User: Which surface of the DjlA N-terminal domain-containing co-chaperone from Rhodobacterales does this 89-residue minibinder cover?

Target: MFDRLLSLLRAPAPGATEIPQADARHALGALLVRVAKADGVYLFQEIEEIDHLLASLYDLNVVEAARMRAECEKLEAAMPKTEDLAHILSDTVTRTERDALVQALWQVADADGRRDDTEAQVVMIATRTFGMTLDEATALRR

Starting binder: SNLSEEEKKKAKEMIKIIKELIEVVKRLLEKLKRKGKYEKKVKKKEKYLKEVEKQFKKIMEEGNDIEDLRYIIEILINIKFRLEQLLSQ

Structure prediction before any mutation:
């Protein structure tokens, strides 16, 4: 049963191999994924947190959120420079939206609560690209 | 809607697995309720499971899209592992 389940999950879906457009939504999702991967461990807790954040931010149902996260995972792999992802966001978001995005980045970085230095570095690169000071960015960490 | 015979067989198998996973998740939630720990997390997971069940029903009504069924399975496996972690604590 479990081996059969894994085989069902690993089979690629038709059309799912394309890299999505690097728009603001996918750039945010790719940053969330990068934060989650930064310490070398991409956990079920962080995956669920990303899906919840995407659903909340973009009014997605649970299936739409999981699909979008899968697209964001592909974009993250295709764009190695964190600054490039952050630039897409900084060109398109308002100040109020920027604060919410930084709060989302911190929520993923803090989801497991323990190994946070490398994850914090990803968040800080993104916030510097938004033009935030260290103090401003840290104040949004809850 | 115009699934091949191979795709129809795969969708039936995936639907059976989804129904089994939903029952496993429900049993894990009941076990956590009996422990009396993590009340807020349990309520949040119950709400999330209801949303997953709603989307599962919609997918079955709309023709059993394989990719959508795959996302449902992935979500349920993630919920299951998260609940098992809570039970081990």
């Amino acid at each position: 049963m479990f081996d059969r389940l894994l085989s069902l999950l690993r089979a690629p879906a038709p059309g799912a191999t394309e890299i999505p457009q690097a728009d603001a939504r996918h750039a945010l999702g790719a940053l969330l994924v990068r934060v989650a991967k930064a310490d070398g461990v991409y956990l079920f807790q962080e995956i669920e947190e990303i899906d919840h954040l995407l659903a909340s931010l973009y009014d997605l149902n649970v299936v739409e959120a999981a699909r979008m996260r899968a697209e964001c995972e592909k974009l993250e792999a295709a764009m190695p420079k964190t600054e490039d992802l952050a630039h897409i966001l900084s060109d398109t978001v308002t100040r109020t939206e920027r604060d919410a995005l930084v709060q989302a980045l911190w929520q993923v970085a803090d989801a497991d609560g323990r190994r946070d230095d490398t994850e914090a570095q990803v968040v800080m690169i993104a916030t510097r690209t938004f033009g935030m000071t260290l103090d401003e960015a840290t104040a949004l960490r809850r | 809607s115009n699934l091949s015979e191979e795709e129809k067989k795969k969708a039936k198998e995936m639907i059976k697995i989804i129904k089994e996973l939903i029952e496993v998740v429900k049993r894990l939630l009941e076990k956590l309720k009996r422990k009396g720990k993590y009340e807020k997390k349990v309520k949040k997971k119950e709400k999330y499971l209801k949303e997953v069940e709603k989307q599962f029903k919609k997918i079955m009504e709309e023709g059993n899209d394989i990719e959508d069924l795959r996302y449902i399975i992935e979500i349920l496996i993630n919920i299951k592992f998260r609940l098992e972690q809570l039970l081990s604590q």

Reply: Mainly a helical face, running from target Phe44, Gln45 and Glu48 to Val62, Val63, Ala66 and Arg67. The binder's second and third helices lie across it, while its first and third also touch leucines near the target's N-terminus. All structures and binding changes here are computed, not measured.

User: The first round makes the binder substitution Asp65→Pro. What is expected relative to the baseline, the best design so far?

Reply: Binding is likely comparable. Proline stiffens the backbone, which this loop seems to accommodate, and neither residue holds a contact with the target. The baseline stays.

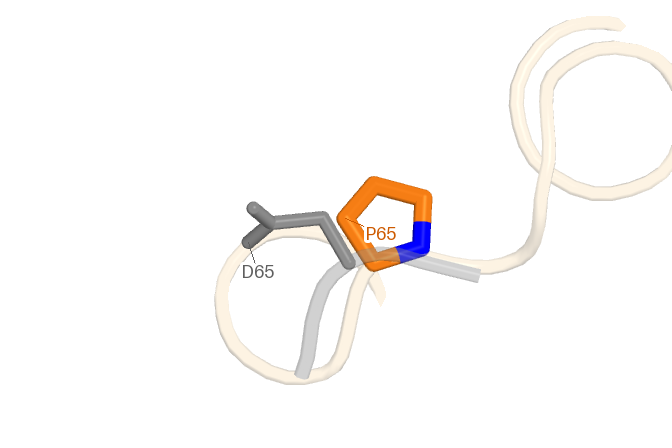
Asp65→Pro, with no target residue near enough to draw; close-ups show old side chains in gray, new ones in orange and target residues in blue. In every panel, a dashed line is a polar contact in that particular model; some don't hold up in repeat predictions, and the text doesn't count them.

User: Glu13→Ala with Glu51→Arg: better, worse or tie?

Reply: A predicted tie, so neither is kept. Binder position 13 gives up a glancing touch on target Leu8, while Arg51 rests against target Val62, which the glutamate only grazed. Binder Gln55 also loses its hydrogen bond to target Asn61. These changes may be minor or may cancel.

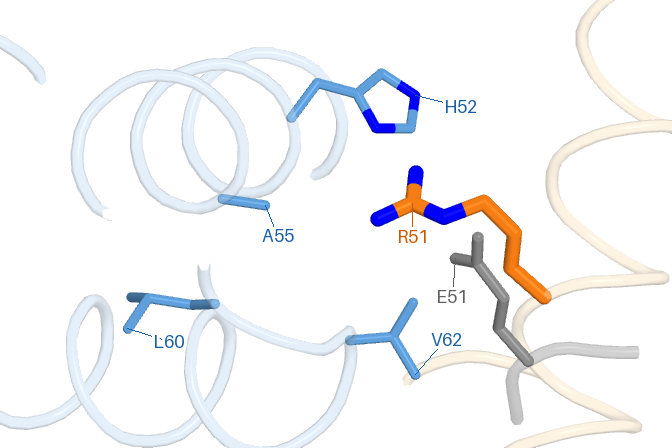
Glu51→Arg beside target His52, Ala55, Leu60 and Val62.

User: Gain, loss or no change from Lys45→Asn with Tyr48→His?

Reply: A large predicted loss, with no reliable placement of the binder. In the baseline, Lys45 forms a salt bridge with target Glu48, and Tyr48 lies against target Glu48, His52 and Val62. Asparagine lacks the charge and reach, and histidine offers a smaller, more polar ring. Either could be responsible, and both are dropped.

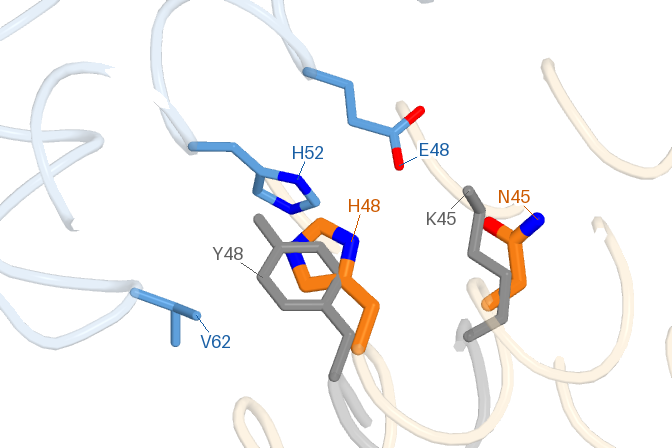
Lys45→Asn and Tyr48→His with target Glu48, His52 and Val62.

User: Is Glu51→Gln likely to strengthen binding?

Reply: No, it is probably neutral. Like arginine, glutamine makes fuller contact with target Val62, yet brings no predicted benefit. This position seems indifferent to charge, and the baseline keeps its glutamate.

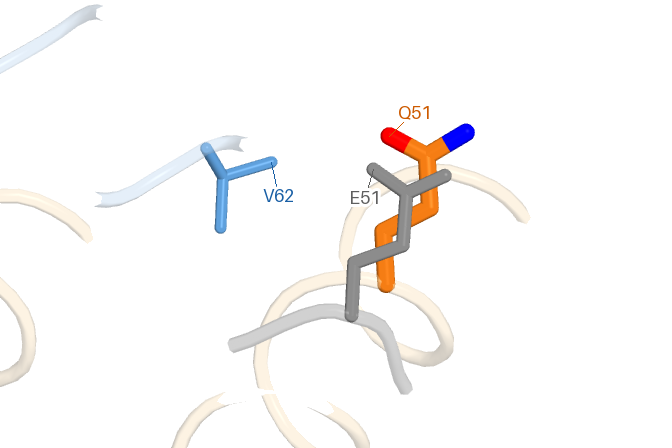
Glu51→Gln next to target Val62.

User: Is Gln55→Leu with Tyr71→Glu bad news for binding?

Reply: Yes, predicted binding suffers badly, and no dependable complex emerges. Binder Gln55 normally hydrogen-bonds to target Asn61 and touches Val62 and Val63, while binder Tyr71 spreads over target Val63, Ala66, Arg67 and Ala70. Replacing that ring with a carboxylate on a largely nonpolar patch is plausibly costly, but leucine may share the blame. Neither stays.

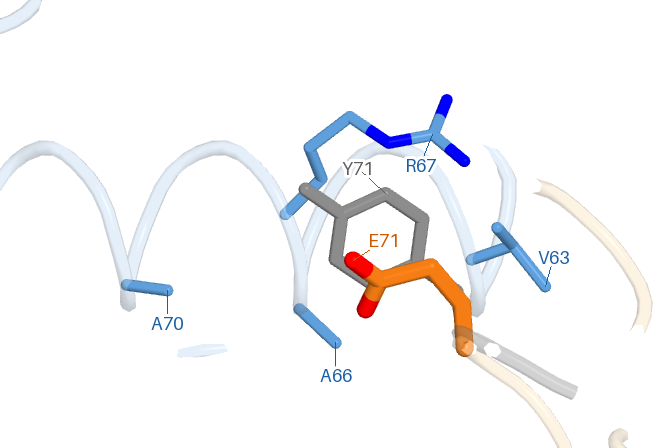
Tyr71→Glu facing target Val63, Ala66, Arg67 and Ala70.

User: How does Lys10→His affect the bound state?

Reply: Its predicted stability is essentially unaltered. Histidine leans on target Leu8 just as lysine does, suggesting this contact needs no particular side chain. The baseline stands.

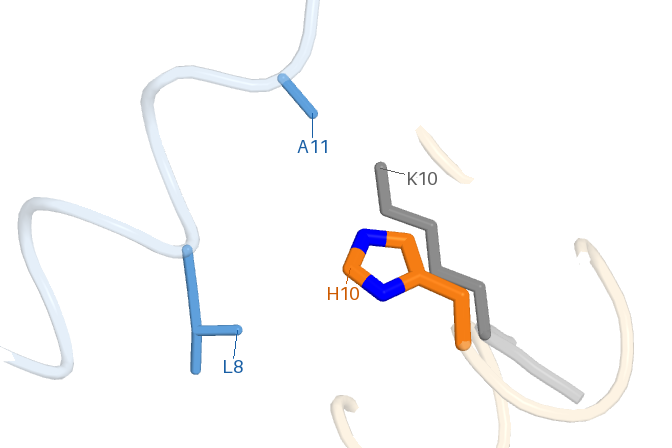
Lys10→His near target Leu8 and Ala11.

User: What is the expected result of Gln55→Met?

Reply: Binding is likely impaired, so glutamine stays. Methionine still touches target Asn61, Val62 and Val63, but the hydrogen bond to Asn61 is gone. That bond also vanished in the second round's tie, so it may not be the whole explanation. A long, flexible, nonpolar chain may simply fit poorly here.

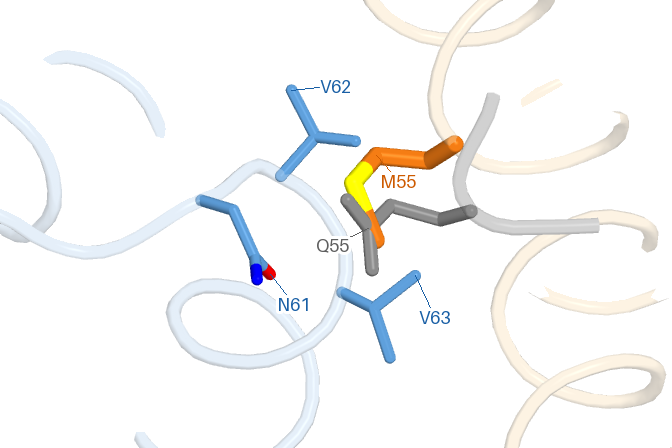
Gln55→Met against target Asn61, Val62 and Val63.

User: Would you tag Lys45→Arg with Asp68→Tyr as better, worse or tie?

Reply: A tie in the predictions, and neither is adopted. Arg45 preserves the salt bridge to target Glu48, as another long cation can. Tyr68 still touches target Val63 but gives up aspartate's bridge to target Arg67. That bridge looks dispensable, at least in this pairing.

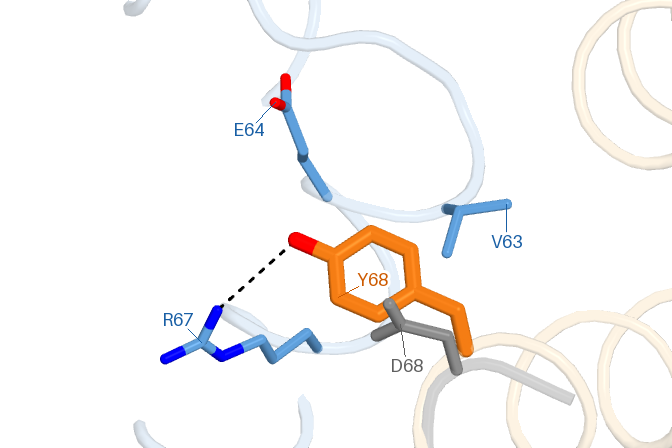
Asp68→Tyr beside target Val63, Glu64 and Arg67.

User: Does Ile77→Leu bring a gain, a loss or no change?

Reply: No predicted change. Isoleucine sits against target Leu5 and Leu9, whereas leucine finds no lasting partner. Losing these contacts without penalty suggests that the target's N-terminal stretch contributes little. Ile77 remains.

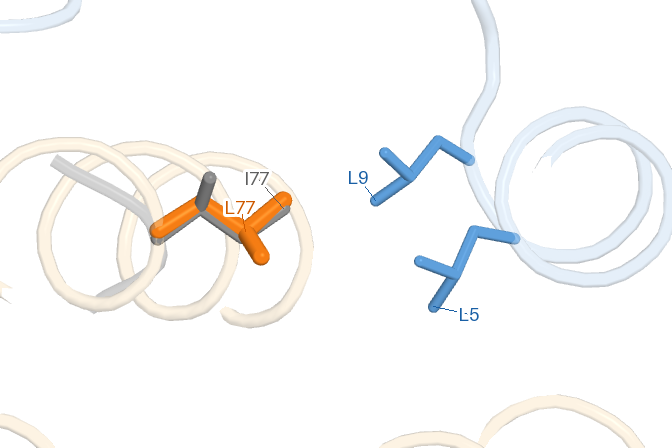
Ile77→Leu with target Leu5 and Leu9.

User: Should Lys41→Glu strengthen binding?

Reply: Yes, likely, and it becomes the baseline. Neither residue has a steady target contact. Elsewhere, binder Lys45 now lies against target Glu48 as well as pairing with its charge, and binder Arg82 loses its bridge to that glutamate. Glu41 might steady its own helix by attracting Lys45, one turn away, but the contacts do not explain the gain.

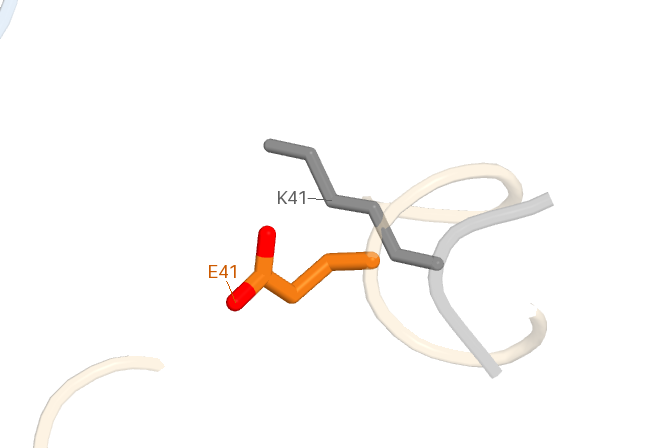
Lys41→Glu, with no target residue close enough to show.

User: Does Glu67→Asp spell trouble?

Reply: No, the prediction is neutral. The side chain shortens, keeps its charge and stays clear of the target. A hydrogen bond to target Gln45 passes from binder Arg82 to binder Gln85, to no evident advantage. The substitution is not kept.

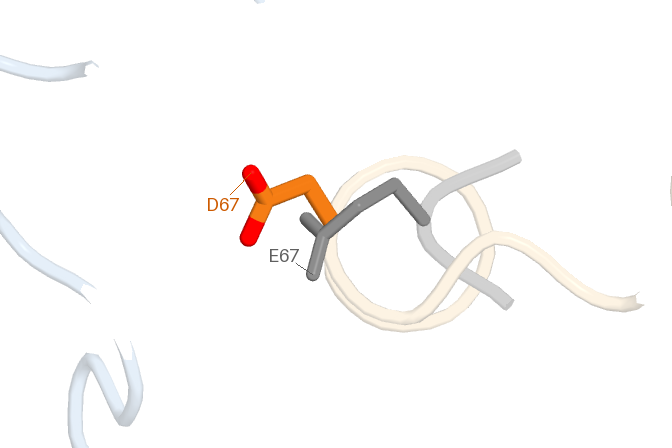
Glu67→Asp, with no target residue within drawing range.

User: What do Arg70→Lys and Arg82→Ile together do to the bound state?

Reply: They are predicted to stabilise it, and both enter the baseline. Arg82 touches and hydrogen-bonds to target Gln45, whereas Ile82 nestles against target Phe44, Gln45 and Glu48, leaving binder Gln85 to supply the hydrogen bond. Lys70 lets go of target Leu9. A branched hydrocarbon beside the phenylalanine ring is a plausible source of the gain, though neither substitution is tested alone.

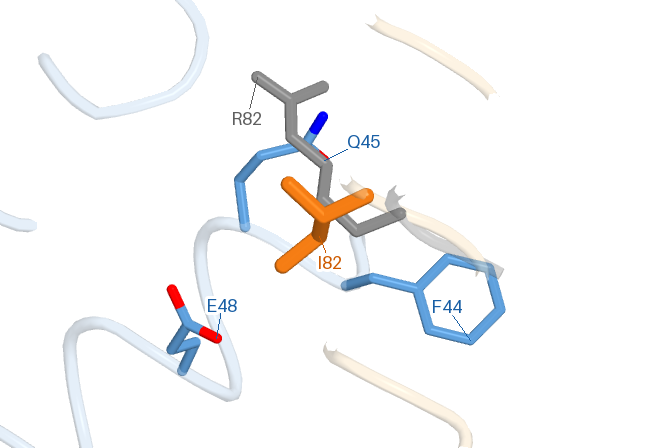
Arg82→Ile among target Phe44, Gln45 and Glu48.

User: How is Gln55→His with Ile72→Arg expected to compare with that baseline?

Reply: It is likely much weaker, with no trustworthy binding arrangement, so both are discarded. Baseline Ile72 meets target Val63, and arginine would bring a bulky, charged group to that hydrophobic contact. Histidine may also fit awkwardly where Gln55 meets target Asn61 and Val62. Their effects cannot be separated.

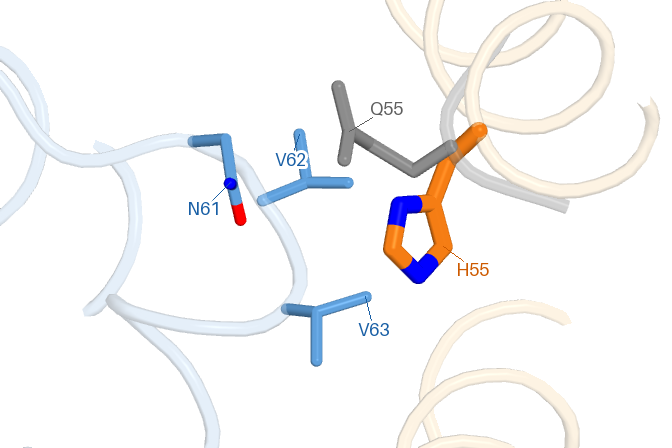
Gln55→His, overlaid on the earlier design's pose, with target Asn61, Val62 and Val63.

User: Better, worse or tie for Tyr71→Trp with Ile75→Ala?

Reply: Far worse in the model, which cannot settle on a bound position. Tryptophan may be too large for tyrosine's place over target Val63, Ala66, Arg67 and Ala70. Alanine would remove most of Ile75's cover of target Val62 and Ala66. Crowding, a cavity or both could be at work, and the baseline holds.

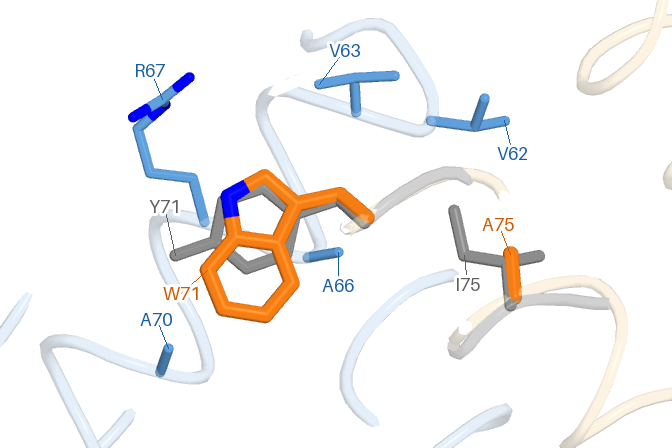
Tyr71→Trp and Ile75→Ala, placed on the earlier design's pose, with target Val62, Val63, Ala66, Arg67 and Ala70.

User: And Ile72→Asn with Ile75→Trp: gain, loss or no change?

Reply: A large predicted loss, again without a credible docked structure. Asparagine would put a polar amide against target Val63, and tryptophan would need much more room over target Val62 and Ala66. With the previous two rounds, this suggests a snug hydrophobic fit, although neither isoleucine is changed alone. Both isoleucines stay.

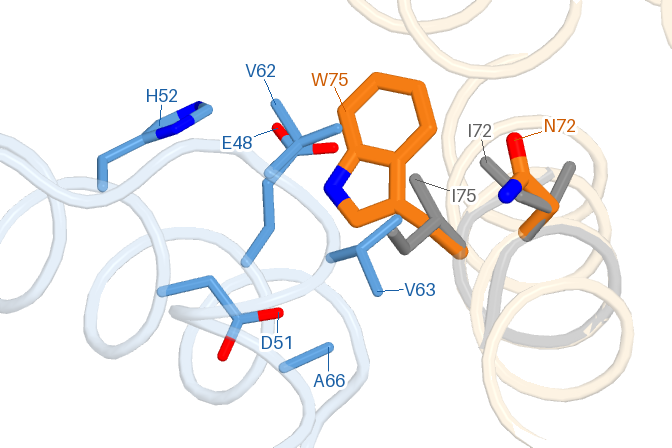
Ile72→Asn and Ile75→Trp, set on the earlier design's pose, near target Glu48, His52, Val62, Val63 and Ala66.

User: Is Lys44→Arg with Gln55→Val likely to tighten binding?

Reply: No, it is probably neutral, and the pair is not retained. Binder position 44 stays off the target. Val55 loses the hydrogen bond to target Asn61 but still touches it and Val62, and adds Val63. Compact valine may suit this spot better than methionine does.

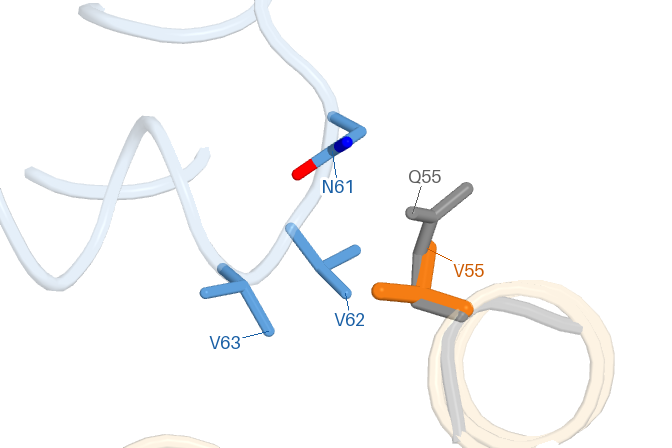
Gln55→Val with target Asn61, Val62 and Val63, the old binder overlaid on the new pose.

User: Is Glu84→Leu bad news?

Reply: Yes, predicted binding suffers, so glutamate remains. Neither side chain has a steady target contact, so the interface offers no explanation. Replacing a presumably exposed charge with a hydrophobic group might affect the binder's own helix.

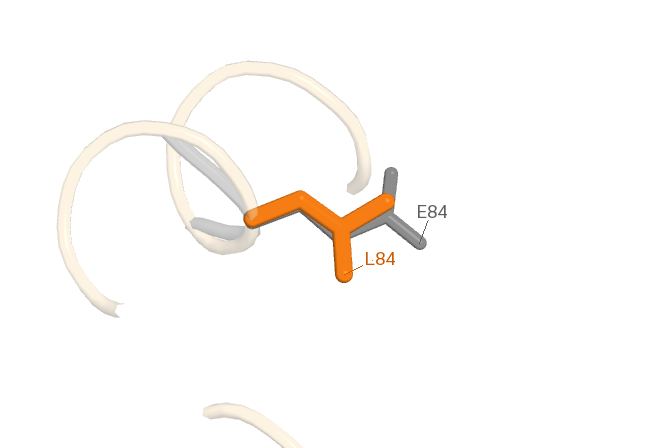
Glu84→Leu, the old binder overlaid on the new pose, with no target residue close enough to appear.

User: How would you characterise the effect of Glu74→Ile on the bound state?

Reply: It is modelled as about equally stable. Glutamate has no steady partner, isoleucine merely brushes target Arg69, and binder Tyr71 slips off target Val63. The added hydrophobic surface apparently finds little to cover, and the baseline is unchanged.

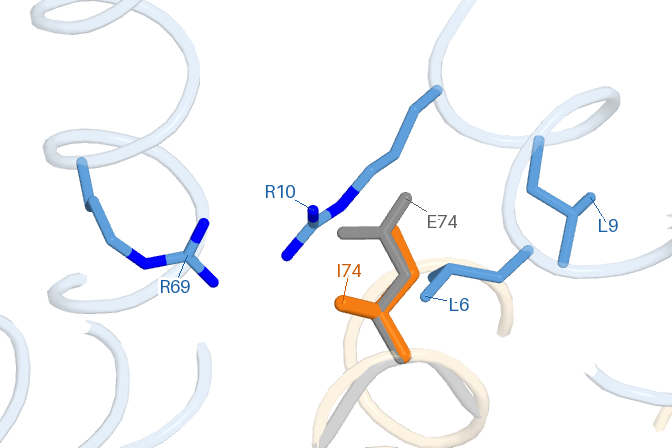
Glu74→Ile near target Leu6, Leu9, Arg10 and Arg69, the old binder overlaid on the new pose.

User: What is expected from Gln55→Val alone?

Reply: Binding is likely comparable, so it is not carried forward. Valine again touches target Asn61, Val62 and Val63 without the hydrogen bond, and a few contacts appear near the target's N-terminus. The bond therefore seems optional, and methionine's predicted penalty more likely reflects its length or shape.

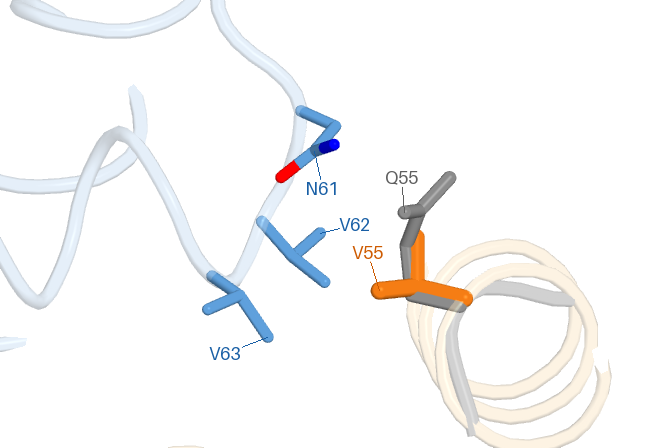
Gln55→Val alone beside target Asn61, Val62 and Val63, the old binder overlaid on the new pose.

User: Which design comes out best overall?

Reply: The one carrying Lys41→Glu, Arg70→Lys and Arg82→Ile. It is predicted to bind far better than the start, through a confidently modelled interface that no longer includes the target's N-terminal stretch.

Final binder: SNLSEEEKKKAKEMIKIIKELIEVVKRLLEKLKRKGKYEKEVKKKEKYLKEVEKQFKKIMEEGNDIEDLKYIIEILINIKFILEQLLSQ

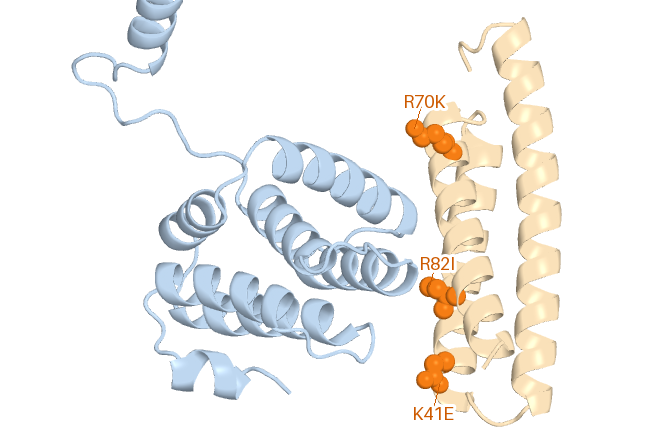
The whole final complex, with the target pale blue, the binder pale orange and side chains that differ from the start as orange spheres.

User: What does this target want from a binder?

Reply: The predictions favor close-fitting cover of target Val62, Val63 and Ala66: tyrosine at binder position 71 and isoleucines at 72 and 75. Around target Glu48, they favor a long positive side chain at binder 45 and tyrosine at 48. These preferences come from paired substitutions, so each residue's share is uncertain.

Target Phe44 is met by binder Asn78, Phe81 and Ile82, with binder Gln85 hydrogen-bonding to target Gln45. The hydrophobic residue at 82 is favored together with Lys70. Binder position 55 accepts glutamine or valine, and glutamates are preferred at 41 and 84 for reasons the contacts leave open.

The predictions argue against methionine at binder 55, leucine at 84, and combinations that shrink, enlarge or add polarity to the central hydrophobic side chains. Extra contact from binder 51, or with the target's N-terminal leucines, shows no clear predicted benefit.